Residue-by-residue redesign of a three-helix minibinder against a bacterial globin

The target is a globin from Bdellovibrionales, and the site chosen on it poses a mixed chemical problem. Its helices offer a greasy surface (L60, F63, I66, F86, L128, I130, M134) studded with positive charge (R67, K83, R123, K131, R137), while a neighbouring loop, P72 to T82, carries one acid, E77. A binder must bury oily side chains and still answer the arginines and lysines. All structures and outcomes below are computed, not measured, and the predictions may be wrong.

Target sequence: MNKKSPLEPELNTVAVNGVTFRHQDIYNVIDDFYNRIQQDSILSVSFRSVHDWPEHIERLTHFWWIRFGGHPYLSTEYNPVTKHFFAGFNHNLLERWLGLFHQTLDDRLTLQQSHLWKLISERIGNSLSIKNEMYLRQYSKK

The 63-residue starting binder lays helix 1 across this surface, with helix 3 alongside. In the model, its L9, M10 and L47 cover greasy residues, and its D13, E17 and E20 pair with target arginines.

Starting binder sequence: SDDYFYVSLMALDIVLELAEEEGFSKEYTMRLIKGFLEYVKKNRVRLGDVRKELKKFYEKFKQ

Backbone model:
């Protein structure tokens, strides 16, 4: 019998384009990355509103787990930190964030895993740009 | 709503993934994005369901 919501997702794996990630691989990246963010004098300012870092890391781990095709095990209605992050980021902050994220990926993952996650991350950034363009066009029709 | 923002970001990313895999034109991709974002909103698609719902939506859309 295939169960939809295992209670131990960290024991599960997902494959994206033939590259396998354990849930633990994803958690380790997110945990390390956000510890690096907390220590970065510039980026940490963007995350000052986070009050429960273990909960935040858990929800971001879940976001990436789902993005890689994993089965949801938490509420998926919103990620409030992601909302504030993308809504307030200028190009310089985004470039700094990506640089730190790419370094974390390289430090924690195999070359194949790191390369694939970098591509997906860049695609998500492009999707935000497209969303902003569509949003601006809607308002400029006034 | 705020919920729609996160779901729409995932939806855009997944549509772009499909477009790359299938080799869609820019115009076709933009039509698919518009249609799927409307579908996501109307059906209150949850973050964890975006891939499944795109597959279902696309089967109708491509006809």

The first design combines L47->V and R51->M, both in helix 3. L47 packs against target residues F63, I66 and T76, and the R51 side chain hydrogen-bonds to the backbone of R67. Relative to the incumbent, the pair is predicted to weaken association with the target greatly, so the incumbent stands. The model settles on no reliable pose, so new contacts cannot be read. One plausible factor is that methionine cannot replace the hydrogen bond of R51.

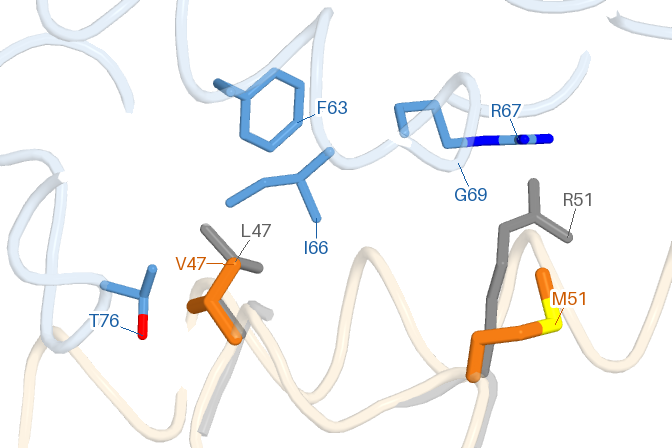
Close-up of L47->V and R51->M laid onto the earlier pose, with the old side chains gray, the new ones orange and target residues F63, I66, R67, G69 and T76 blue. Only one of the repeated predictions is pictured each time, with dashes for its possible hydrogen bonds; the text counts only contacts that most of the models share.

The next design carries R46->K, in a loop, and L54->F, in helix 3. R46 only grazes target residues T76 and E77, and L54 has no lasting contact. Predicted binding to the target after both mutations is improved, tentatively, and the design becomes the incumbent. Neither new side chain holds a steady contact itself. Instead, Y6 gains L60, L9 gains F63 and M10 gains I66, while I14 and R51 lose contacts with R67. The added greasy contact may explain the gain, but the two mutations cannot be separated.

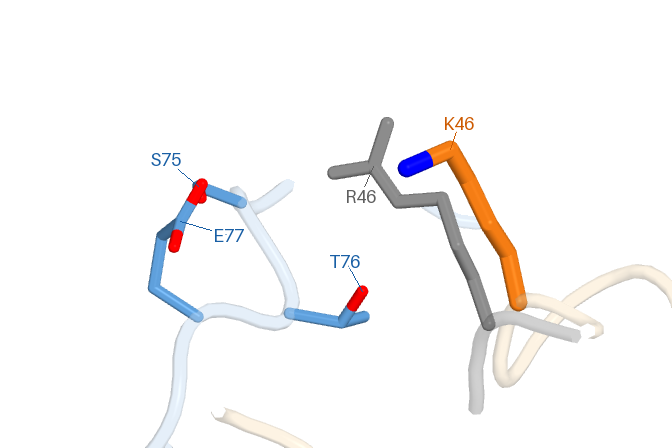
Close-up of R46->K near target residues S75, T76 and E77.

F5->D and L12->Q both fall in helix 1. F5 packs against T82, F86, L128 and K131 of the target, and L12 against S127, I130 and K131. According to the structural model, the double mutation decreases binding to the target, and neither mutation is kept. The pose shifts: D5 now meets Y78, Q12 keeps only S127, and S8 loses its hydrogen bond to K131. A likely reason is that polar side chains are poor partners for greasy F86, L128 and I130.

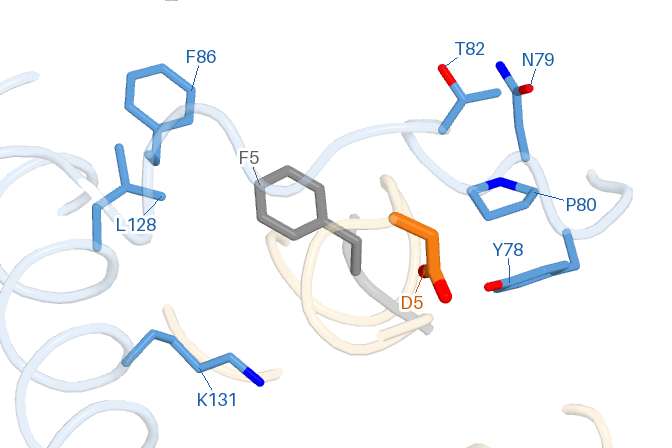
Close-up of F5->D with target residues Y78, N79, P80, T82, F86, L128 and K131.

L9->D and D13->T are tried together in helix 1. L9 packs against F63, I124, S127 and L128. D13 forms salt bridges with R67 and R123, and its backbone hydrogen-bonds to S127. Assessed for binding to the target, this variant is predicted to bind far less strongly than the incumbent, which stays in place. No dependable pose emerges. Plausibly, the design suffers from placing a charge among oily residues and removing one opposite the arginines.

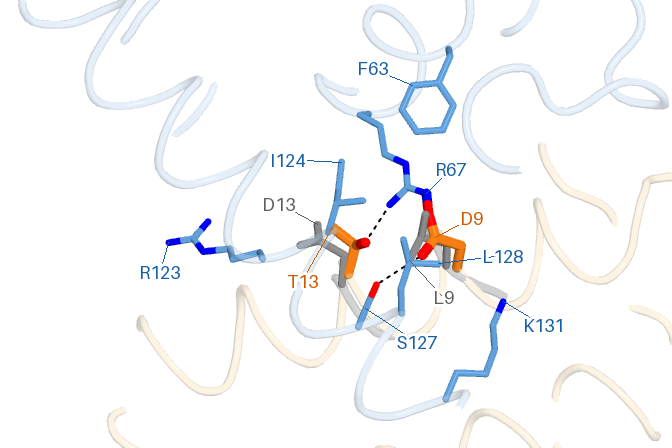
Close-up of L9->D and D13->T with target residues F63, R67, R123, I124, S127, L128 and K131.

D3->K and S8->W also lie in helix 1. D3 packs against T76 and E77, and S8 hydrogen-bonds to K131. Mutant: D3->K with S8->W; predicted classification: strongly affinity-reducing. The incumbent is unchanged. K3 still touches E77 and W8 packs on K131, but the pose shifts, F5 loses F86, and Y6 loses L60 and T82. Opposite charge at E77 does not rescue the pair; the much larger tryptophan may be what disturbs the fit.

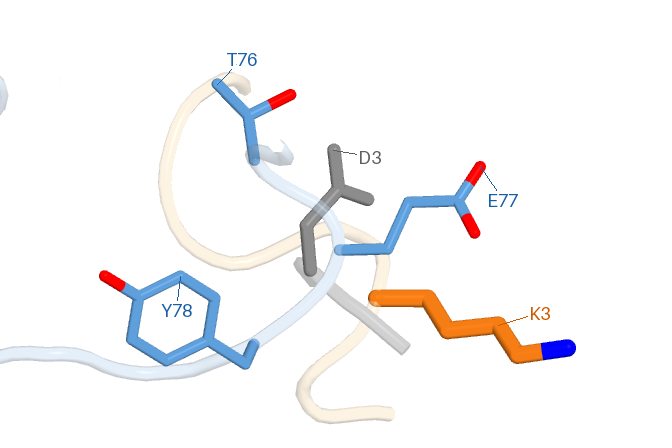
Close-up of D3->K near target residues T76, E77 and Y78.

L12->I and E17->Q follow, again in helix 1. L12 packs against S127, I130 and K131, while E17 forms a salt bridge with R67 and packs against R123. Relative to the incumbent, the combination is predicted to weaken association with the target greatly, and it is dropped. The modelled pose is too uncertain to show new contacts. Glutamine is neutral, so the loss of charge beside two arginines is a reasonable suspect, though not an isolated one.

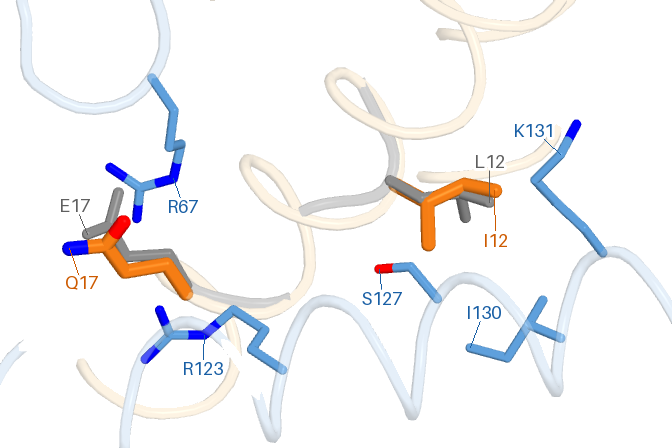
Close-up of L12->I and E17->Q laid onto the earlier pose, with target residues R67, R123, S127, I130 and K131.

M10->Q and L16->Y alter two more helix 1 contacts. M10 packs against F63, I66 and R67; L16 packs against R123, N126, S127 and I130. Predicted binding to the target after the two mutations is greatly reduced, tentatively, and the incumbent remains. The model offers no trustworthy pose. Glutamine is more polar than methionine and tyrosine is bulkier than leucine, so either could fit poorly here.

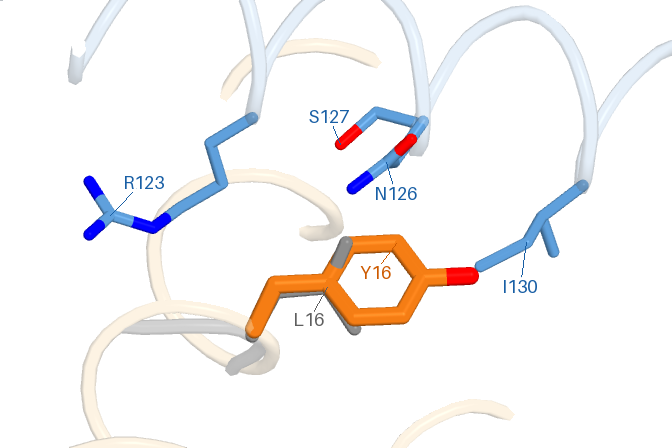
Close-up of L16->Y laid onto the earlier pose, with target residues R123, N126, S127 and I130.

D2->N is paired with D13->S, both in helix 1. D2 makes only marginal contact with Y78 and N79, whereas D13 holds its salt bridges to R67 and R123 and its backbone hydrogen bond to S127. According to the structural model, the pair greatly decreases binding to the target, and the incumbent stands. No pose is predicted with confidence. Serine is uncharged and cannot form those salt bridges, which is the likelier cause given how little D2 touches.

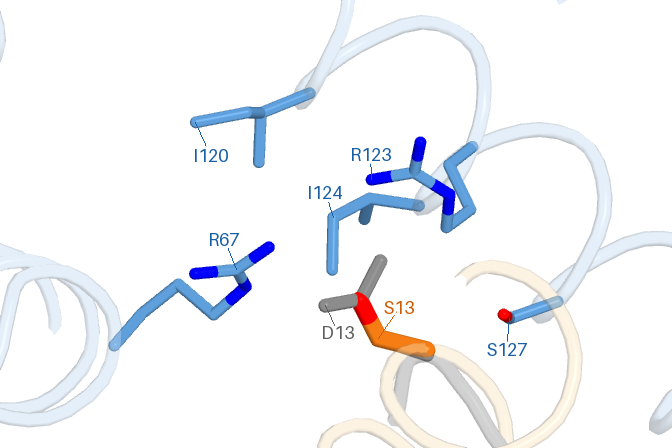
Close-up of D13->S laid onto the earlier pose, with target residues R67, I120, R123, I124 and S127.

Y6->F comes with L12->I, both in helix 1. Y6 packs against L60, F63 and T82 and hydrogen-bonds to T82; L12 packs against S127, I130 and K131. Assessed for binding to the target, this variant is predicted to bind more strongly than the incumbent and replaces it, so both mutations are carried forward. F6 keeps L60 and F63 but gives up T82, and I12 keeps all three contacts of L12. Phenylalanine may simply suit the greasy pair better than tyrosine does.

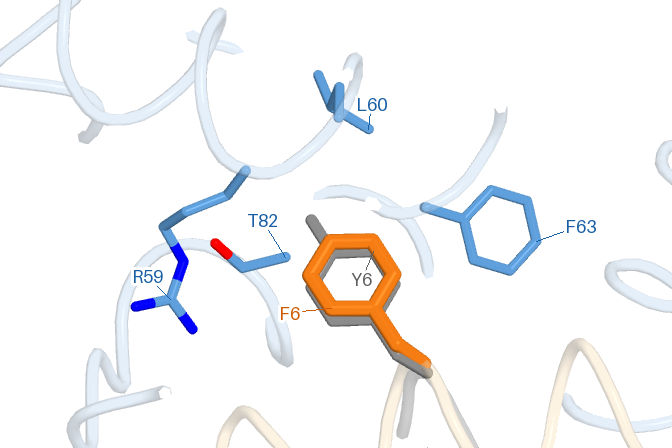
Close-up of Y6->F with target residues R59, L60, F63 and T82.

I14->F, in helix 1, is joined by G23->N, in a loop. Neither I14 nor G23 has a steady contact with the target. Mutant: I14->F with G23->N; predicted classification: strongly affinity-reducing. The incumbent is retained. The pose is unreliable, and the contacts give no explanation.

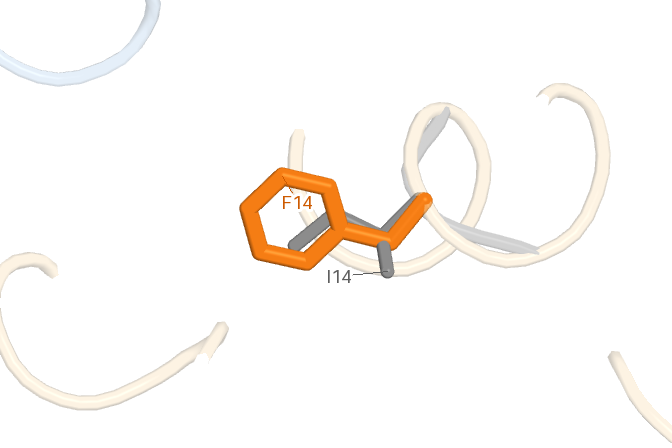
Close-up of I14->F laid onto the earlier pose, where no target residue lies close enough to be drawn.

F5->L, in helix 1, is combined with L47->K, in helix 3. F5 packs against T82, L128 and K131, and L47 against F63 and I66. Relative to the incumbent, these mutations are predicted to weaken association with the target greatly, and they are discarded. The binder adopts a different pose, with L5 against Q138 and Y139 and K47 making no lasting contact. A charged lysine is probably a poor replacement for leucine beside F63 and I66.

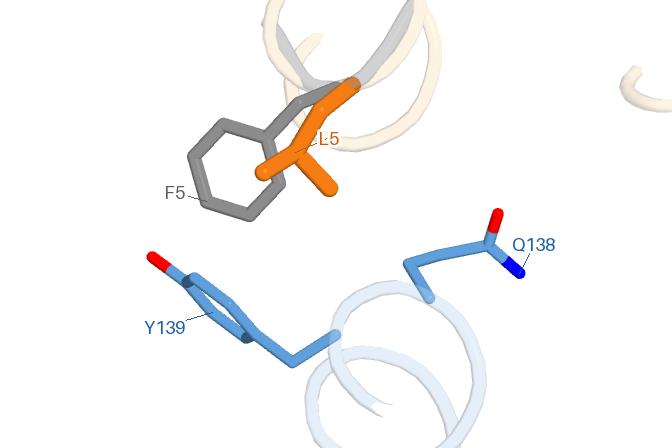
Close-up of F5->L, with the old binder laid onto the new pose and target residues Q138 and Y139 shown.

I14->F returns, now with G35->E in helix 2. Both original residues lack steady target contacts. Predicted binding to the target after these mutations is improved, tentatively, and the design becomes the incumbent with both changes. F14 packs against R67, E35 touches nothing on the target, and E17 gains a salt bridge with R123. The broad aromatic side chain may help by covering R67, although G35->E is not tested apart. Since I14->F is tolerated here, G23->N becomes the main suspect in the earlier pairing.

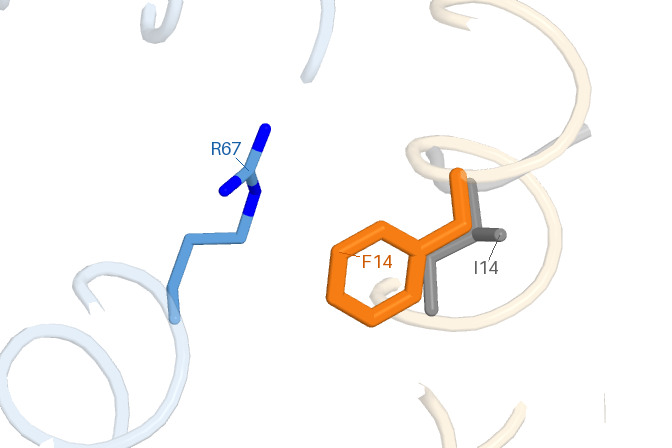
Close-up of I14->F with target residue R67.

F14->H, in helix 1, is coupled with R51->Y, in helix 3. F14 packs against R67, and the R51 side chain hydrogen-bonds to the backbone of R67. According to the structural model, the pair greatly decreases binding to the target, and the incumbent is kept. H14 only brushes R67, Y51 finds no lasting partner, and the shifted pose costs S8 its hydrogen bond to K131. The smaller, more polar histidine may cover R67 less well.

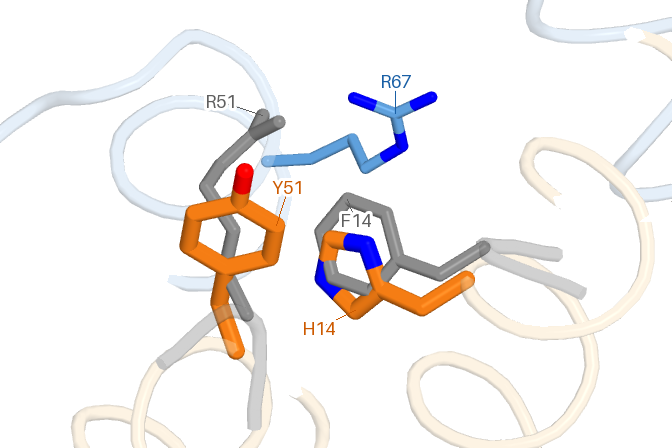
Close-up of R51->Y and F14->H with target residue R67.

L16->K, in helix 1, is tested with K56->E, in helix 3. L16 packs against R123, N126 and I130; K56 has no steady contact. Assessed for binding to the target, this variant is predicted to bind far less strongly than the incumbent, which holds its place. The pose cannot be trusted. Lysine would bring positive charge towards R123, a likely source of repulsion.

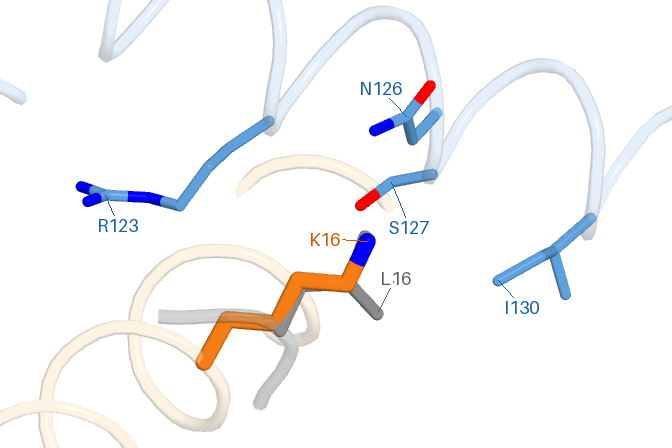
Close-up of L16->K with target residues R123, N126, S127 and I130.

F6->L, in helix 1, is combined with G48->M, in helix 3. F6 packs against L60, F63 and V81, and G48 lies at the edge of I66 and P72. Mutant: F6->L with G48->M; predicted classification: affinity-reducing. Neither mutation is adopted. L6 retains only F63, M48 packs on P72, and E17 loses its salt bridge with R123. Leucine, smaller than phenylalanine, probably covers too little.

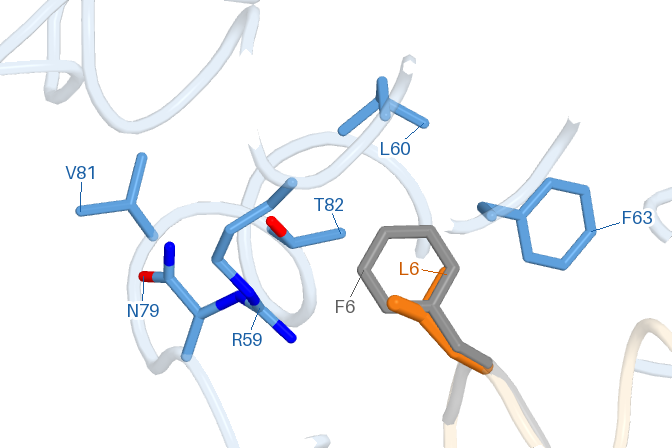
Close-up of F6->L with target residues R59, L60, F63, N79, V81 and T82.

F6->L is tried again, with L9->F, also in helix 1. F6 has the contacts just described, and L9 packs against F63, I124, S127, L128 and K131. Relative to the incumbent, the pair is predicted to weaken association with the target greatly, and it goes no further. L6 again keeps only F63. F9 gains F86 but loses F63 and I124, and the backbone of D13 loses its hydrogen bond to S127. The larger ring at position 9 may not fit the space that leucine fills.

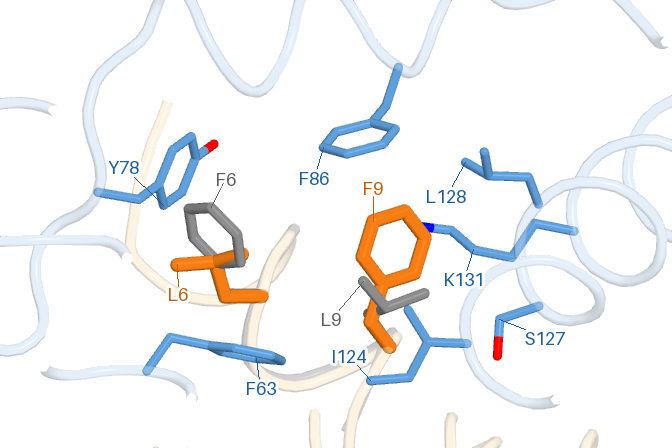
Close-up of L9->F and F6->L with target residues F63, Y78, F86, I124, S127, L128 and K131.

F14->R and E17->R place two arginines in helix 1. F14 packs against R67, and E17 forms salt bridges with R67 and R123. Predicted binding to the target after both mutations is greatly reduced, tentatively, and the incumbent persists. R14 has no steady contact, R17 sits near R67 and R123 with the same charge, and D13 loses its salt bridge with R123. Repulsion between like charges is the likely reason.

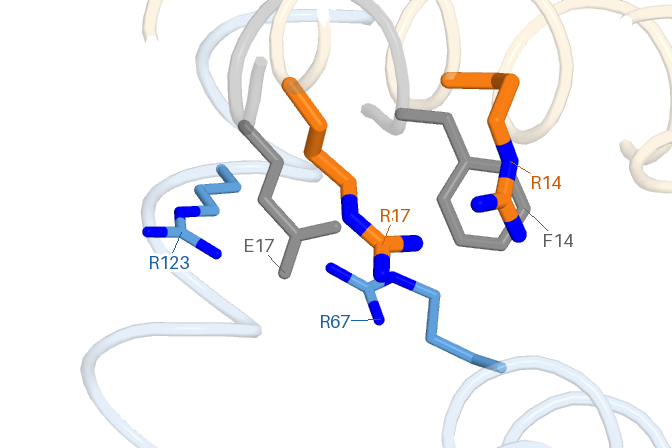
Close-up of E17->R and F14->R with target residues R67 and R123.

D13->L, in helix 1, is paired with L47->M, in helix 3. D13 forms salt bridges with R67 and R123 and a backbone hydrogen bond to S127, while L47 packs against F63, I66 and T76. According to the structural model, the pair greatly decreases binding to the target, and the incumbent stands. No firm pose is available. Leucine cannot pair with the arginines, which probably contributes.

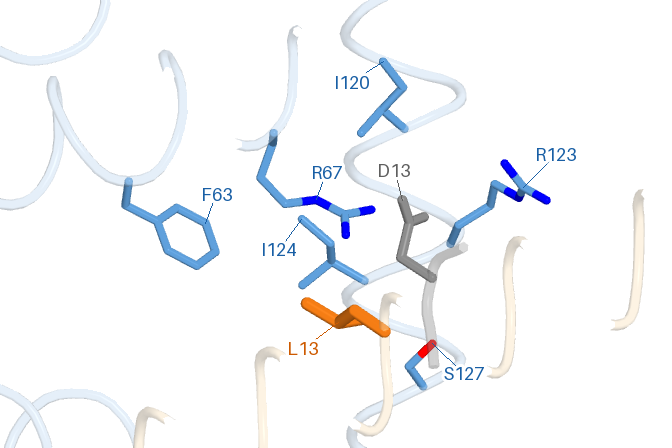
Close-up of D13->L with target residues F63, R67, I120, R123, I124 and S127.

The overall best is therefore the design that carries R46->K, L54->F, Y6->F, L12->I, I14->F and G35->E. It is predicted to bind far better than the starting binder. In its modelled interface, K46 also forms a salt bridge with E77.

Final binder sequence: SDDYFFVSLMAIDFVLELAEEEGFSKEYTMRLIKEFLEYVKKNRVKLGDVRKEFKKFYEKFKQ

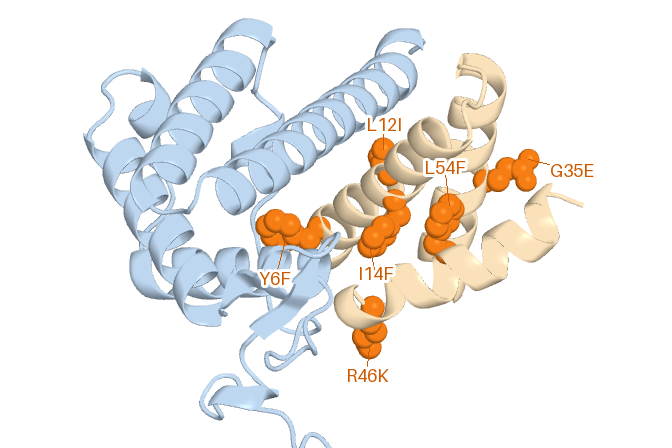
The whole final complex, with the target pale blue, the binder pale orange and the side chains that differ from the start as orange spheres.

Taken together, the predictions favor a binder whose first helix is greasy where the target is greasy and acidic where it is basic. Position 5 favors phenylalanine against F86 and L128; aspartate and leucine both appear in weaker designs. Position 6 favors an aromatic, with phenylalanine in the best design and leucine in two poorer ones. Leucine is favored at 9, 16 and 47, and methionine at 10, where every replacement tried accompanies a predicted loss. Position 12 accepts leucine or isoleucine, but glutamine appears in a weaker design.

The acids matter as much. D13 and E17 face R67 and R123, and no design that replaces either is predicted to improve. Position 14 favors phenylalanine over R67, whereas histidine and arginine there come with losses. R51, which reaches the backbone of R67, also seems worth keeping. The predictions advise against placing positive charge near R67 and R123, polar groups against the greasy patch, or a bulky side chain at position 8. Most of these mutations were tested in pairs, so each lesson about a single position remains provisional.